# Side-chain replacements in a minibinder against a Streptomyces GNAT family N-acetyltransferase

Target sequence: MNTPLPTAELVADRDVDGNETRLLLRDPAGAQVAYLDVIEGGDELWVMEIGVRPDYRGRGCASRLLNTLLAEYPSDQIALSCGAFSPDHVWRGAREGLPDDALRAWYTRHGFRPDPREDEIEPERCMARLPAPSQTAQRAVTA

Starting binder sequence: MKEFKKRTHLKSYPEENITFYLNDDGSYSWEAKGKQEVFPDVTFRPFRKLFEEKFGIYPKHEI

Predicted structure:
């Protein structure tokens, strides 16, 4: 029934409450298509959730939201747990989104790198994007 | 229940009546069902892990 729109036609929206921000994409009728929840947790931003409605997957919605986050917080470390956090039987493993390897590759393409910490159950799942350097060593790609 | 001059909202789960805070003294806390627990000696990542384990709320990346 759904005919996905091009990602550029989706309307950006957001909800903010204290240190919690939910970035949203909606269709023109106002229905939620994608979201990204981020928490400002003191020393870094933590991406708690990111989701794309199944009929819109593979069309760049998540990348648009993540790029919005990265552009808005260029001076912040942004971190997340990529994939399953608990060994529970049903936790995460039956989800229809990207599998763990593809999800990790996707975050890597957006500048995230492994950032393991000893206090995580699966420390290799933790990834972070470090803040951009103050110098503009990277070239202006929009030229 | 400890009182703080300022508490900054971090995350809420209204259907579970759970709210998480960053407090003005640098501690983290949650309030659930009218009870408060305060964590003065943890950074955000251990605190986040503790609340996910306590309440069974796990990260979701469905893209």
């Amino acid at each position: 029934m759904n005919t996905p729109l091009p990602t550029a036609e989706l309307v950006a929206d957001r909800d903010v409450d204290g240190n919690e921000t939910r970035l949203l994409l909606r269709d023109p009728a106002g229905a939620q298509v994608a979201y990204l929840d981020v928490i400002e947790g003191g020393d870094e931003l933590w991406v708690m959730e990111i989701g794309v409605r199944p009929d819109y997957r593979g069309r760049g919605c998540a990348s648009r939201l993540l790029n919005t986050l990265l552009a808005e917080y260029p001076s912040d470390q942004i971190a997340l747990s990529c994939g399953a956090f608990s060994p529970d039987h049903v936790w995460r493993g039956a989800r229809e989104g990207l599998p763990d390897d593809a999800l990790r590759a996707w975050y890597t393409r957006h500048g995230f790198r492994p950032d393991p910490r000893e206090d995580e159950i699966e420390p290799e799942r933790c990834m972070a994007r470090l803040p951009a350097p103050s110098q503009t060593a990277q070239r202006a790609v929009t030229a | 229940m400890k009182e703080f001059k300022k508490r900054t909202h971090l995350k809420s789960y209204p259907e579970e009546n759970i709210t998480f805070y960053l407090n003005d003294d640098g501690s983290y806390s949650w309030e659930a069902k009218g009870k408060q627990e305060v964590f003065p000696d943890v950074t955000f990542r251990p605190f986040r892990k503790l609340f996910e384990e306590k309440f069974g709320i796990y990260p979701k990346h469905e893209i």

All structures described here, and every gain, loss or neutral effect, are computed rather than measured.

## R48G

The starting design is the first template, and its R48G mutant ranks far lower. In the template, R48 extends from the binder's helix to lie against target W46 and M48 and form a salt bridge with target E120. The mutant cannot be placed on the target with confidence. Glycine offers neither a long aliphatic stem nor a charge, and it may also loosen the helix.

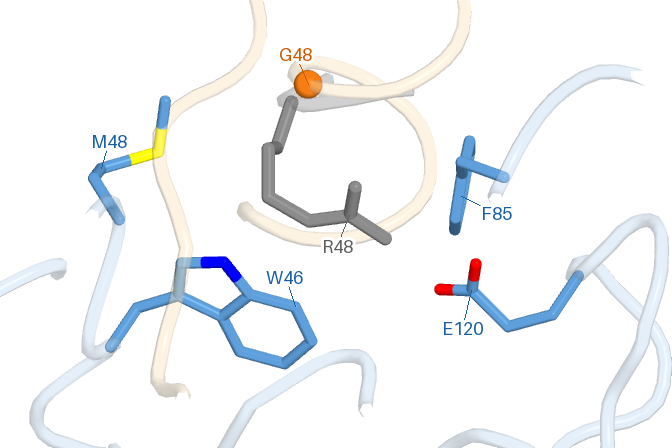
R48G overlaid on the template's pose near target W46, M48 and E120, with the old side chain in gray, the new one in orange and target residues in blue. Here and below, any dashes link polar atoms that lie close in one sampled model; the discussion ignores those that don't recur across predictions.

## F20L

F20L is predicted to strengthen binding. Position 20 lies in the binder's second strand, and neither phenylalanine nor leucine makes lasting contact with the target. The contacts do not explain the gain, though leucine may suit the binder's own packing better. This mutant becomes the template.

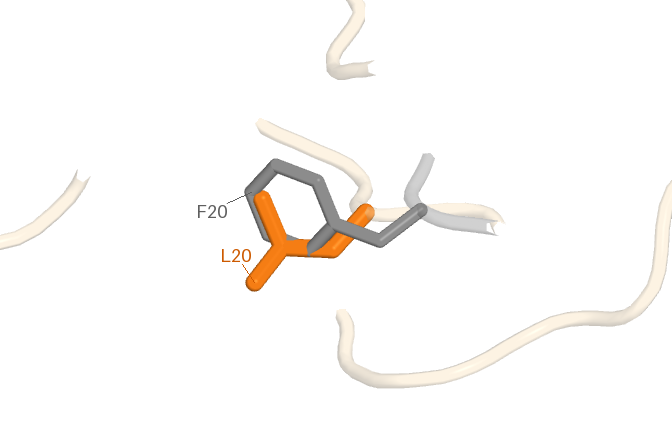
F20L, with no target residue near enough to be drawn.

## H9L/L22K

With H9L/L22K, predicted binding is reduced. H9, in the binder's first strand, hydrogen bonds to target D17, rests against D17 and E20, and pairs backbones with N19. Leucine only grazes D17 and N19, and the neighboring binder residues L10 and K11 lose contact with target I39. Position 22, in the second strand, is marginal either way, brushing target N19 as leucine and G42 as lysine.

New hydrogen bonds from binder T43 and R45 to target D119 and D115 do not compensate. Losing a polar side chain at this acidic edge is the likelier cause, although neither replacement is tested alone.

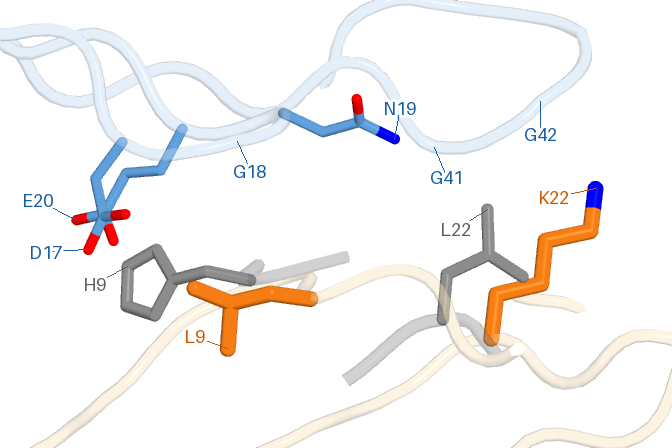
H9L/L22K beside target D17, N19, E20 and G42.

## L10F/L22S

The L10F/L22S mutant ranks lower than the template. In the first strand, L10 sits against target N19 and I39, whereas phenylalanine keeps only I39. Serine at 22 skims target N19 much as leucine does. Binder H9 loses its hydrogen bond to the backbone of target D17 and its contact with E20, and binder K11 leaves target I39. The larger ring may displace the strand, but a contribution from L22S cannot be excluded.

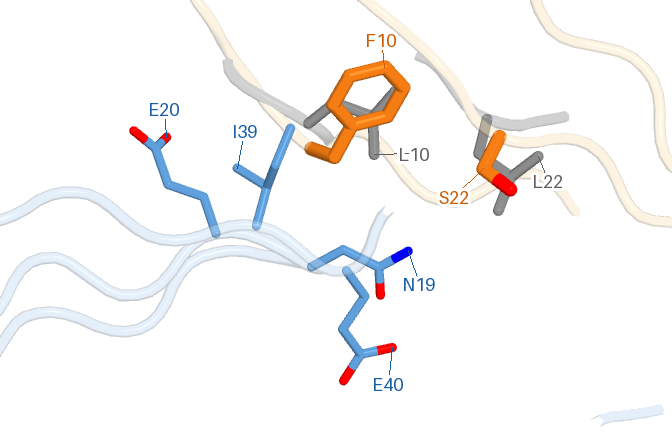
L10F/L22S near target N19, E20 and I39.

## Y28S/E62Q

Y28S/E62Q is expected to reduce affinity sharply. Y28, in the binder's third strand, lightly touches target G41 and G42. E62, in the fifth strand, pairs its backbone with target I50 and V52, forms a salt bridge with R57 and hydrogen bonds to H89. No reliable complex emerges for the mutant. Glutamine removes a charge, while serine removes a ring that may support the binder's fold, and their effects cannot be separated.

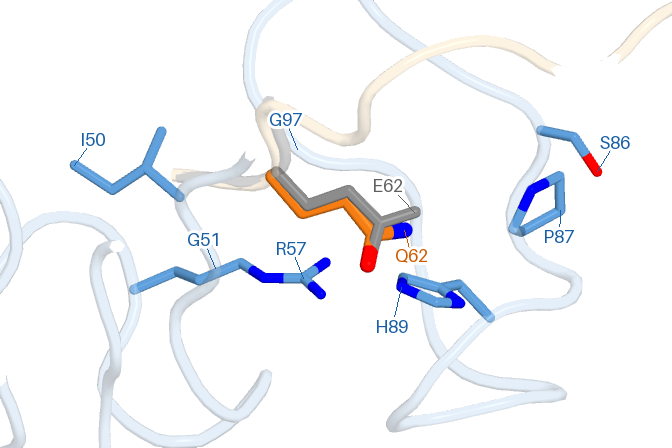
E62Q with target I50, R57 and H89.

## K49L/P59I

Predicted binding falls steeply with K49L/P59I. In the template, K49 on the helix contacts target I121, and P59, in the loop before the fifth strand, contacts target S81. The mutant's position on the target is uncertain, and those modest contacts do little to explain why. Removing a positive charge near an acidic target loop could matter, as could reshaping the binder's loop.

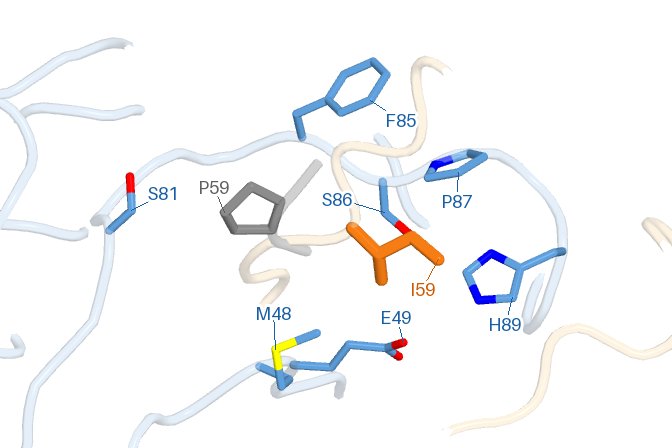
P59I near target M48, S81 and F85.

## F44V

F44V on its own ranks far lower. F44 projects from the helix onto a largely nonpolar patch formed by target I39, G41 and W46. With valine, no convincing bound arrangement is found. Its short, branched side chain probably cannot cover the surface that the ring spans, and it is less favorable in a helix, so hydrophobicity alone appears insufficient.

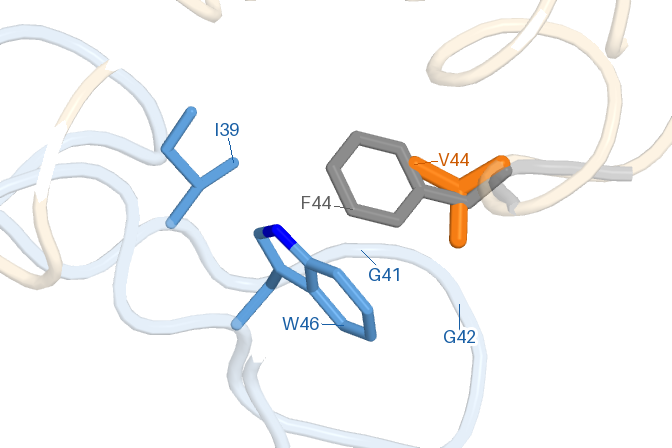
F44V overlaid on the template's pose, with target I39, G41 and W46.

## K11L/Y58G

K11L/Y58G is predicted to weaken binding greatly. K11, in the first strand, forms salt bridges with target E20, D37 and E49 and lays its stem along I39, despite the like charge of nearby R22. Y58, in a binder loop, only brushes target F85. The mutant has no well-defined placement. Putting leucine into the acidic cluster is a plausible cause, though glycine at 58 may add unwanted flexibility.

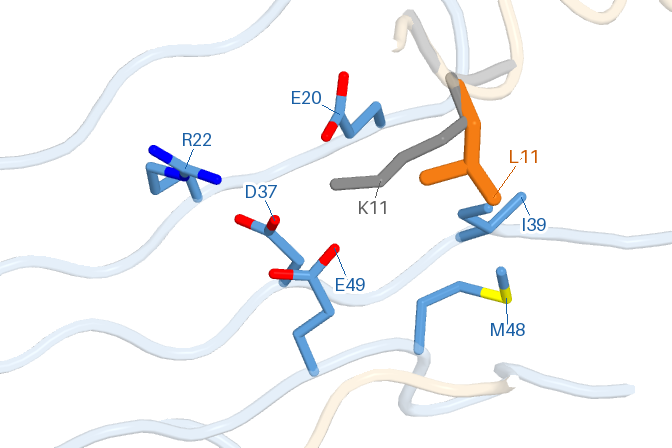
K11L overlaid on the template's pose among target E20, R22, D37, I39 and E49.

## K11D

K11D also ranks far below the template, this time with position 11 changed in isolation. The lysine's salt bridges cannot form with aspartate, and the mutant does not dock convincingly. Target R22 might seem a suitable partner for an acid, but E20, D37 and E49 appear to dominate the site. Both replacements at 11 are consistent with a preference for a long, positive side chain.

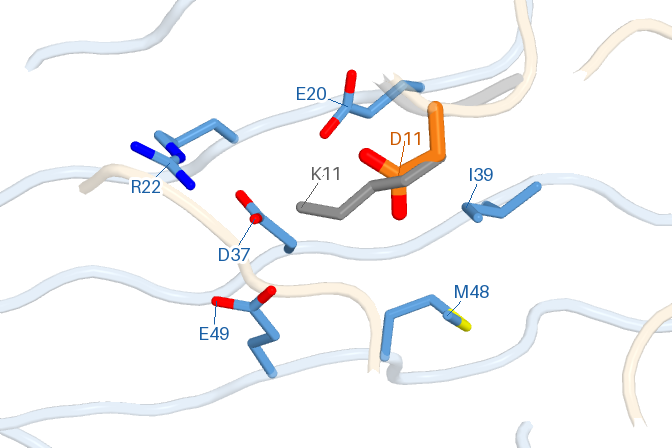
K11D overlaid on the template's pose, with target E20, R22, D37 and E49.

## P59D/E62D

P59D/E62D is expected to enhance affinity substantially. Where P59 rests on target S81, D59 hydrogen bonds to target W46 and lies against M48. D62 keeps the backbone pairing with target I50 and V52 and the salt bridge with R57, while exchanging contact with H89 for a hydrogen bond to the backbone of G97. Binder K11 loses its contact with target I39.

Between the replacements, binder K60 gains a backbone hydrogen bond with target M48. This suggests that longer pairing between the binder and target strands contributes to the gain, which belongs to the two replacements together. The mutant becomes the template.

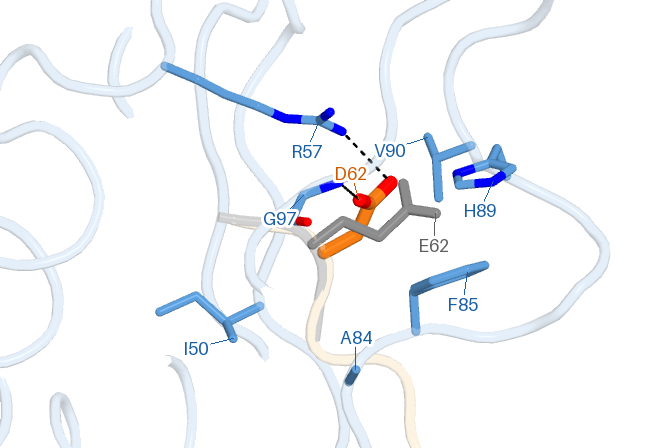
E62D with target I50, R57, H89 and G97.

## L10T

Predicted binding is much reduced by L10T. The template's leucine contacts target N19 and I39, while the threonine mutant settles into no dependable position. Threonine generally suits strands, but it is shorter and more polar, and probably covers target I39 poorly.

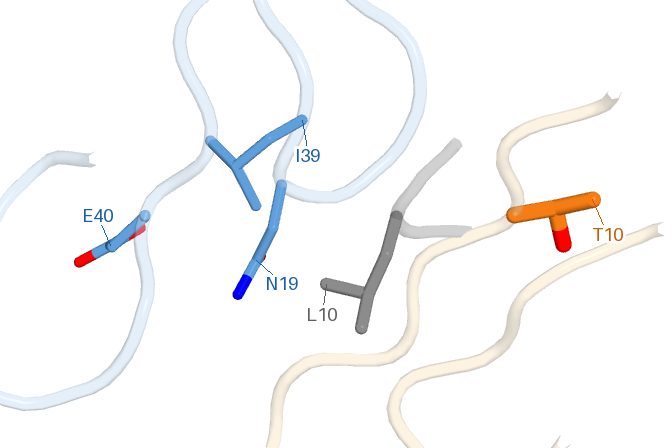
L10T overlaid on the template's pose beside target N19, I39 and E40.

## P46D/D59Q

The P46D/D59Q mutant ranks lower. P46, on the helix, grazes target D119, and aspartate there has no persistent target contact. Q59 lies against target W46, M48 and S81 and hydrogen bonds to the S81 backbone, but lacks the hydrogen bond that D59 makes to W46.

Elsewhere, binder K11 regains target I39 and binder R45 gains a salt bridge with target E118, while binder K60 and H61 lose contact with target E49 and G83, respectively. The longer glutamine may shift the fifth strand unfavorably, though this mutant does not isolate it.

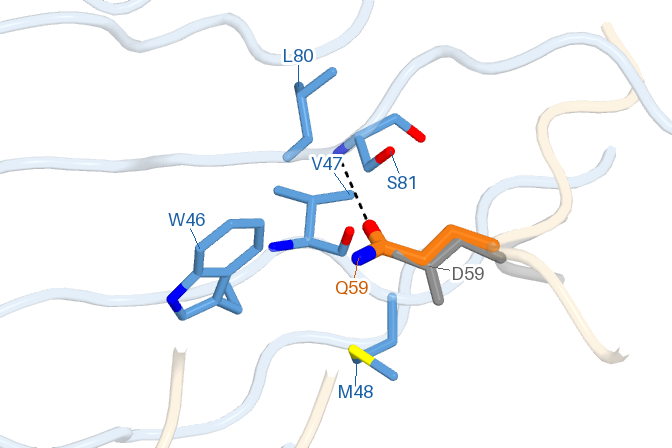
D59Q near target W46, M48 and S81.

## F44I/D59F

F44I/D59F is predicted to weaken binding severely. In this template, F44 covers target I39, G41, W46 and M48, and D59 also engages W46 and M48. The mutant yields no trustworthy complex. Isoleucine may share valine's shortcomings at 44, and phenylalanine at 59 cannot accept the hydrogen bond from target W46. Either replacement, or both, could be responsible.

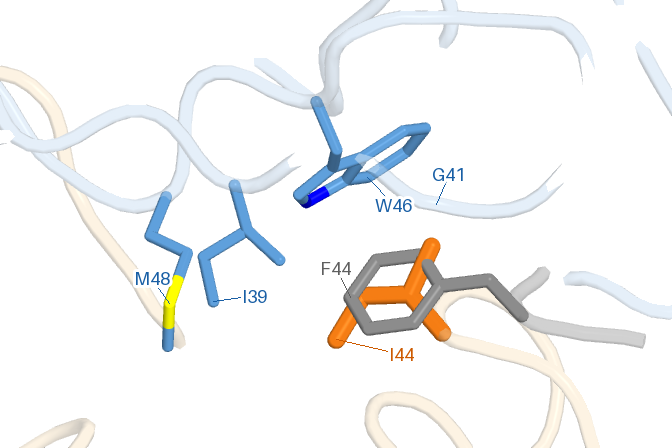
F44I with target I39, G41, W46 and M48.

## R48E/D62E

With R48E/D62E, the design ranks far lower. R48 contacts target W46 and forms a salt bridge with E120, while D62 engages target I50, V52, R57 and G97. How the mutant would sit is unresolved. Glutamate at 62 is compatible with a modelled complex in earlier templates, so suspicion falls mainly on R48E, which would bring like charges together at target E120. R48G points to the same sensitive position.

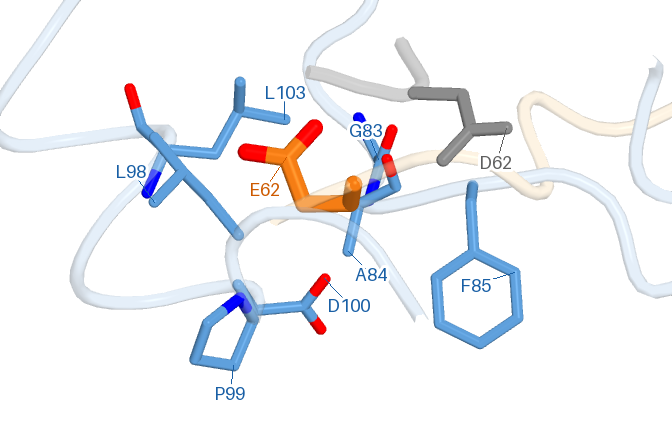
D62E overlaid on the template's pose, with target G83, F85, L98 and L103.

## D62Y

D62Y leaves predicted binding essentially unchanged. Tyrosine preserves the backbone pairing with target I50 and V52. It gives up the links to target R57 and G97, instead lying against H89 and hydrogen bonding to the backbone of S86. Binder K11 regains target I39, and binder H61 loses target G83. The R57 salt bridge therefore seems dispensable, at least when other contacts take its place. The template keeps D62.

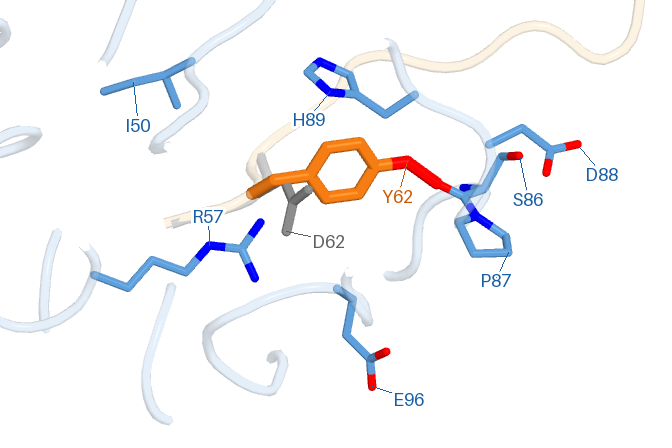
D62Y near target I50, R57, S86 and H89.

## L10D/D62T

A large drop in affinity is expected for L10D/D62T, which cannot be positioned reliably. Aspartate at 10 substitutes a charge for the leucine that covers target N19 and I39, and threonine at 62 cannot form the salt bridge with target R57. Since position 10 is sensitive to threonine alone and position 62 tolerates tyrosine, L10D is the likelier cause, although D62T may contribute.

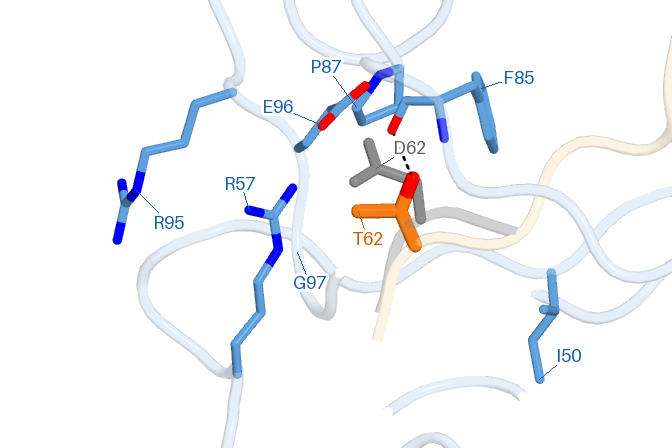
D62T with target I50, R57, E96 and G97.

## P46D/K49R

Predicted binding is improved by P46D/K49R. Both positions lie on the helix. D46 has no stable target contact, where proline grazes target D119, and R49 only brushes target E118, where lysine rests on E120. Binder R48 gains contact with target M48, and binder H61 loses target G83.

These small shifts do not clearly explain the gain, though the helix may seat slightly differently. P46D also appears in the lower-ranked P46D/D59Q, which suggests that its partner matters. Both replacements enter the template.

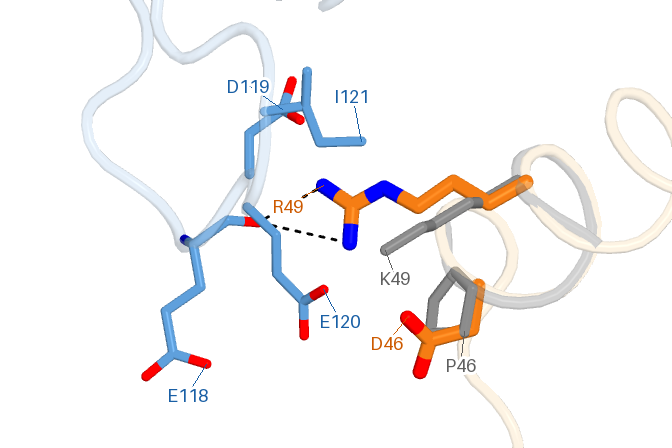
P46D/K49R beside target E118, D119, E120 and I121.

## L10Y

The L10Y mutant ranks far lower. Leucine contacts target I39 in this template, and tyrosine reaches both I39 and M48. However, binder H9 loses its hydrogen bond to the backbone of target D17 and its contact with E20, and binder R48 comes away from target W46. The same H9 losses accompany L10F/L22S, suggesting that an aromatic ring at 10 gains surface at its neighbors' expense.

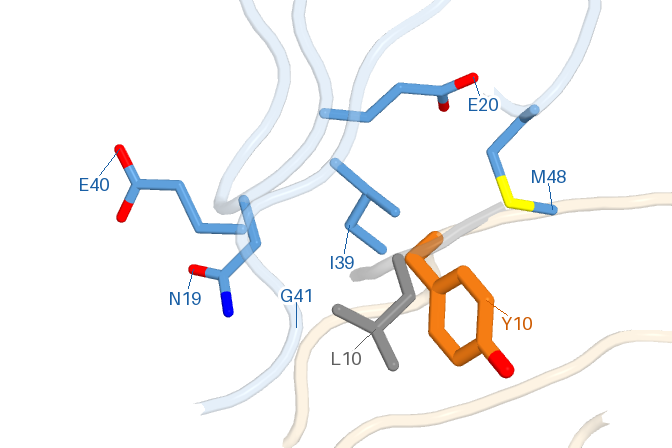
L10Y with target N19, E20, I39 and M48.

## F20L/P46D/K49R/P59D/E62D

The best design carries F20L/P46D/K49R/P59D/E62D. It ranks far higher than the starting design, and its interface is predicted with confidence.

Final binder sequence: MKEFKKRTHLKSYPEENITLYLNDDGSYSWEAKGKQEVFPDVTFRDFRRLFEEKFGIYDKHDI

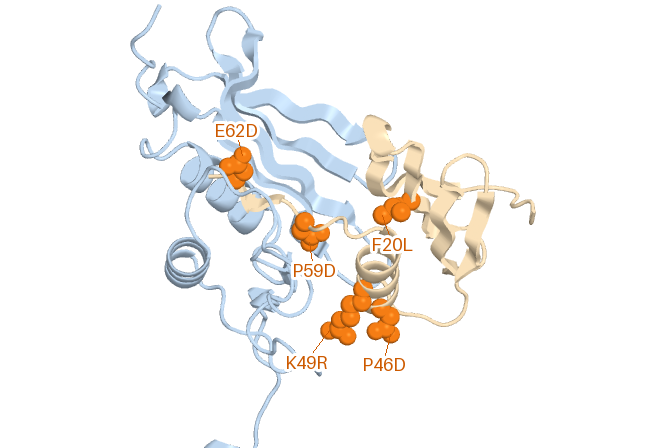
The final complex, with the target in pale blue, the binder in pale orange and side chains that differ from the start as orange spheres.

## What the predictions favor against this target

The predictions favor a binder whose fifth strand pairs with the target backbone, through K60 to target M48 and I50 and through position 62 to target I50 and V52. Aspartates at 59 and 62 work well together, with D59 accepting a hydrogen bond from target W46, and tyrosine is about as good at 62. Binder H61 fits among target I50, L80, L103 and Y107, while binder I63 fills a hydrophobic site lined by target V52, A62, L98 and W106. Neither is varied, so their importance is inferred from contacts alone.

In the first strand, the preferred residues are a polar H9 beside target D17 and E20, a medium-sized nonpolar L10 on target I39, and a positive K11 facing target E20, D37 and E49. On the helix, the predictions favor an aromatic F44 over target I39, G41 and W46, and a long, basic R48 along target W46 and M48. L20 and the D46/R49 pair are also favored, despite little direct contact.

The replacements to avoid are aromatic or small polar residues at 10, an acid at 11, valine at 44 and glycine at 48. Leucine at 9 or 11, isoleucine at 44, glutamate at 48 and larger side chains at 59 are also suspect, although each is seen only alongside another replacement.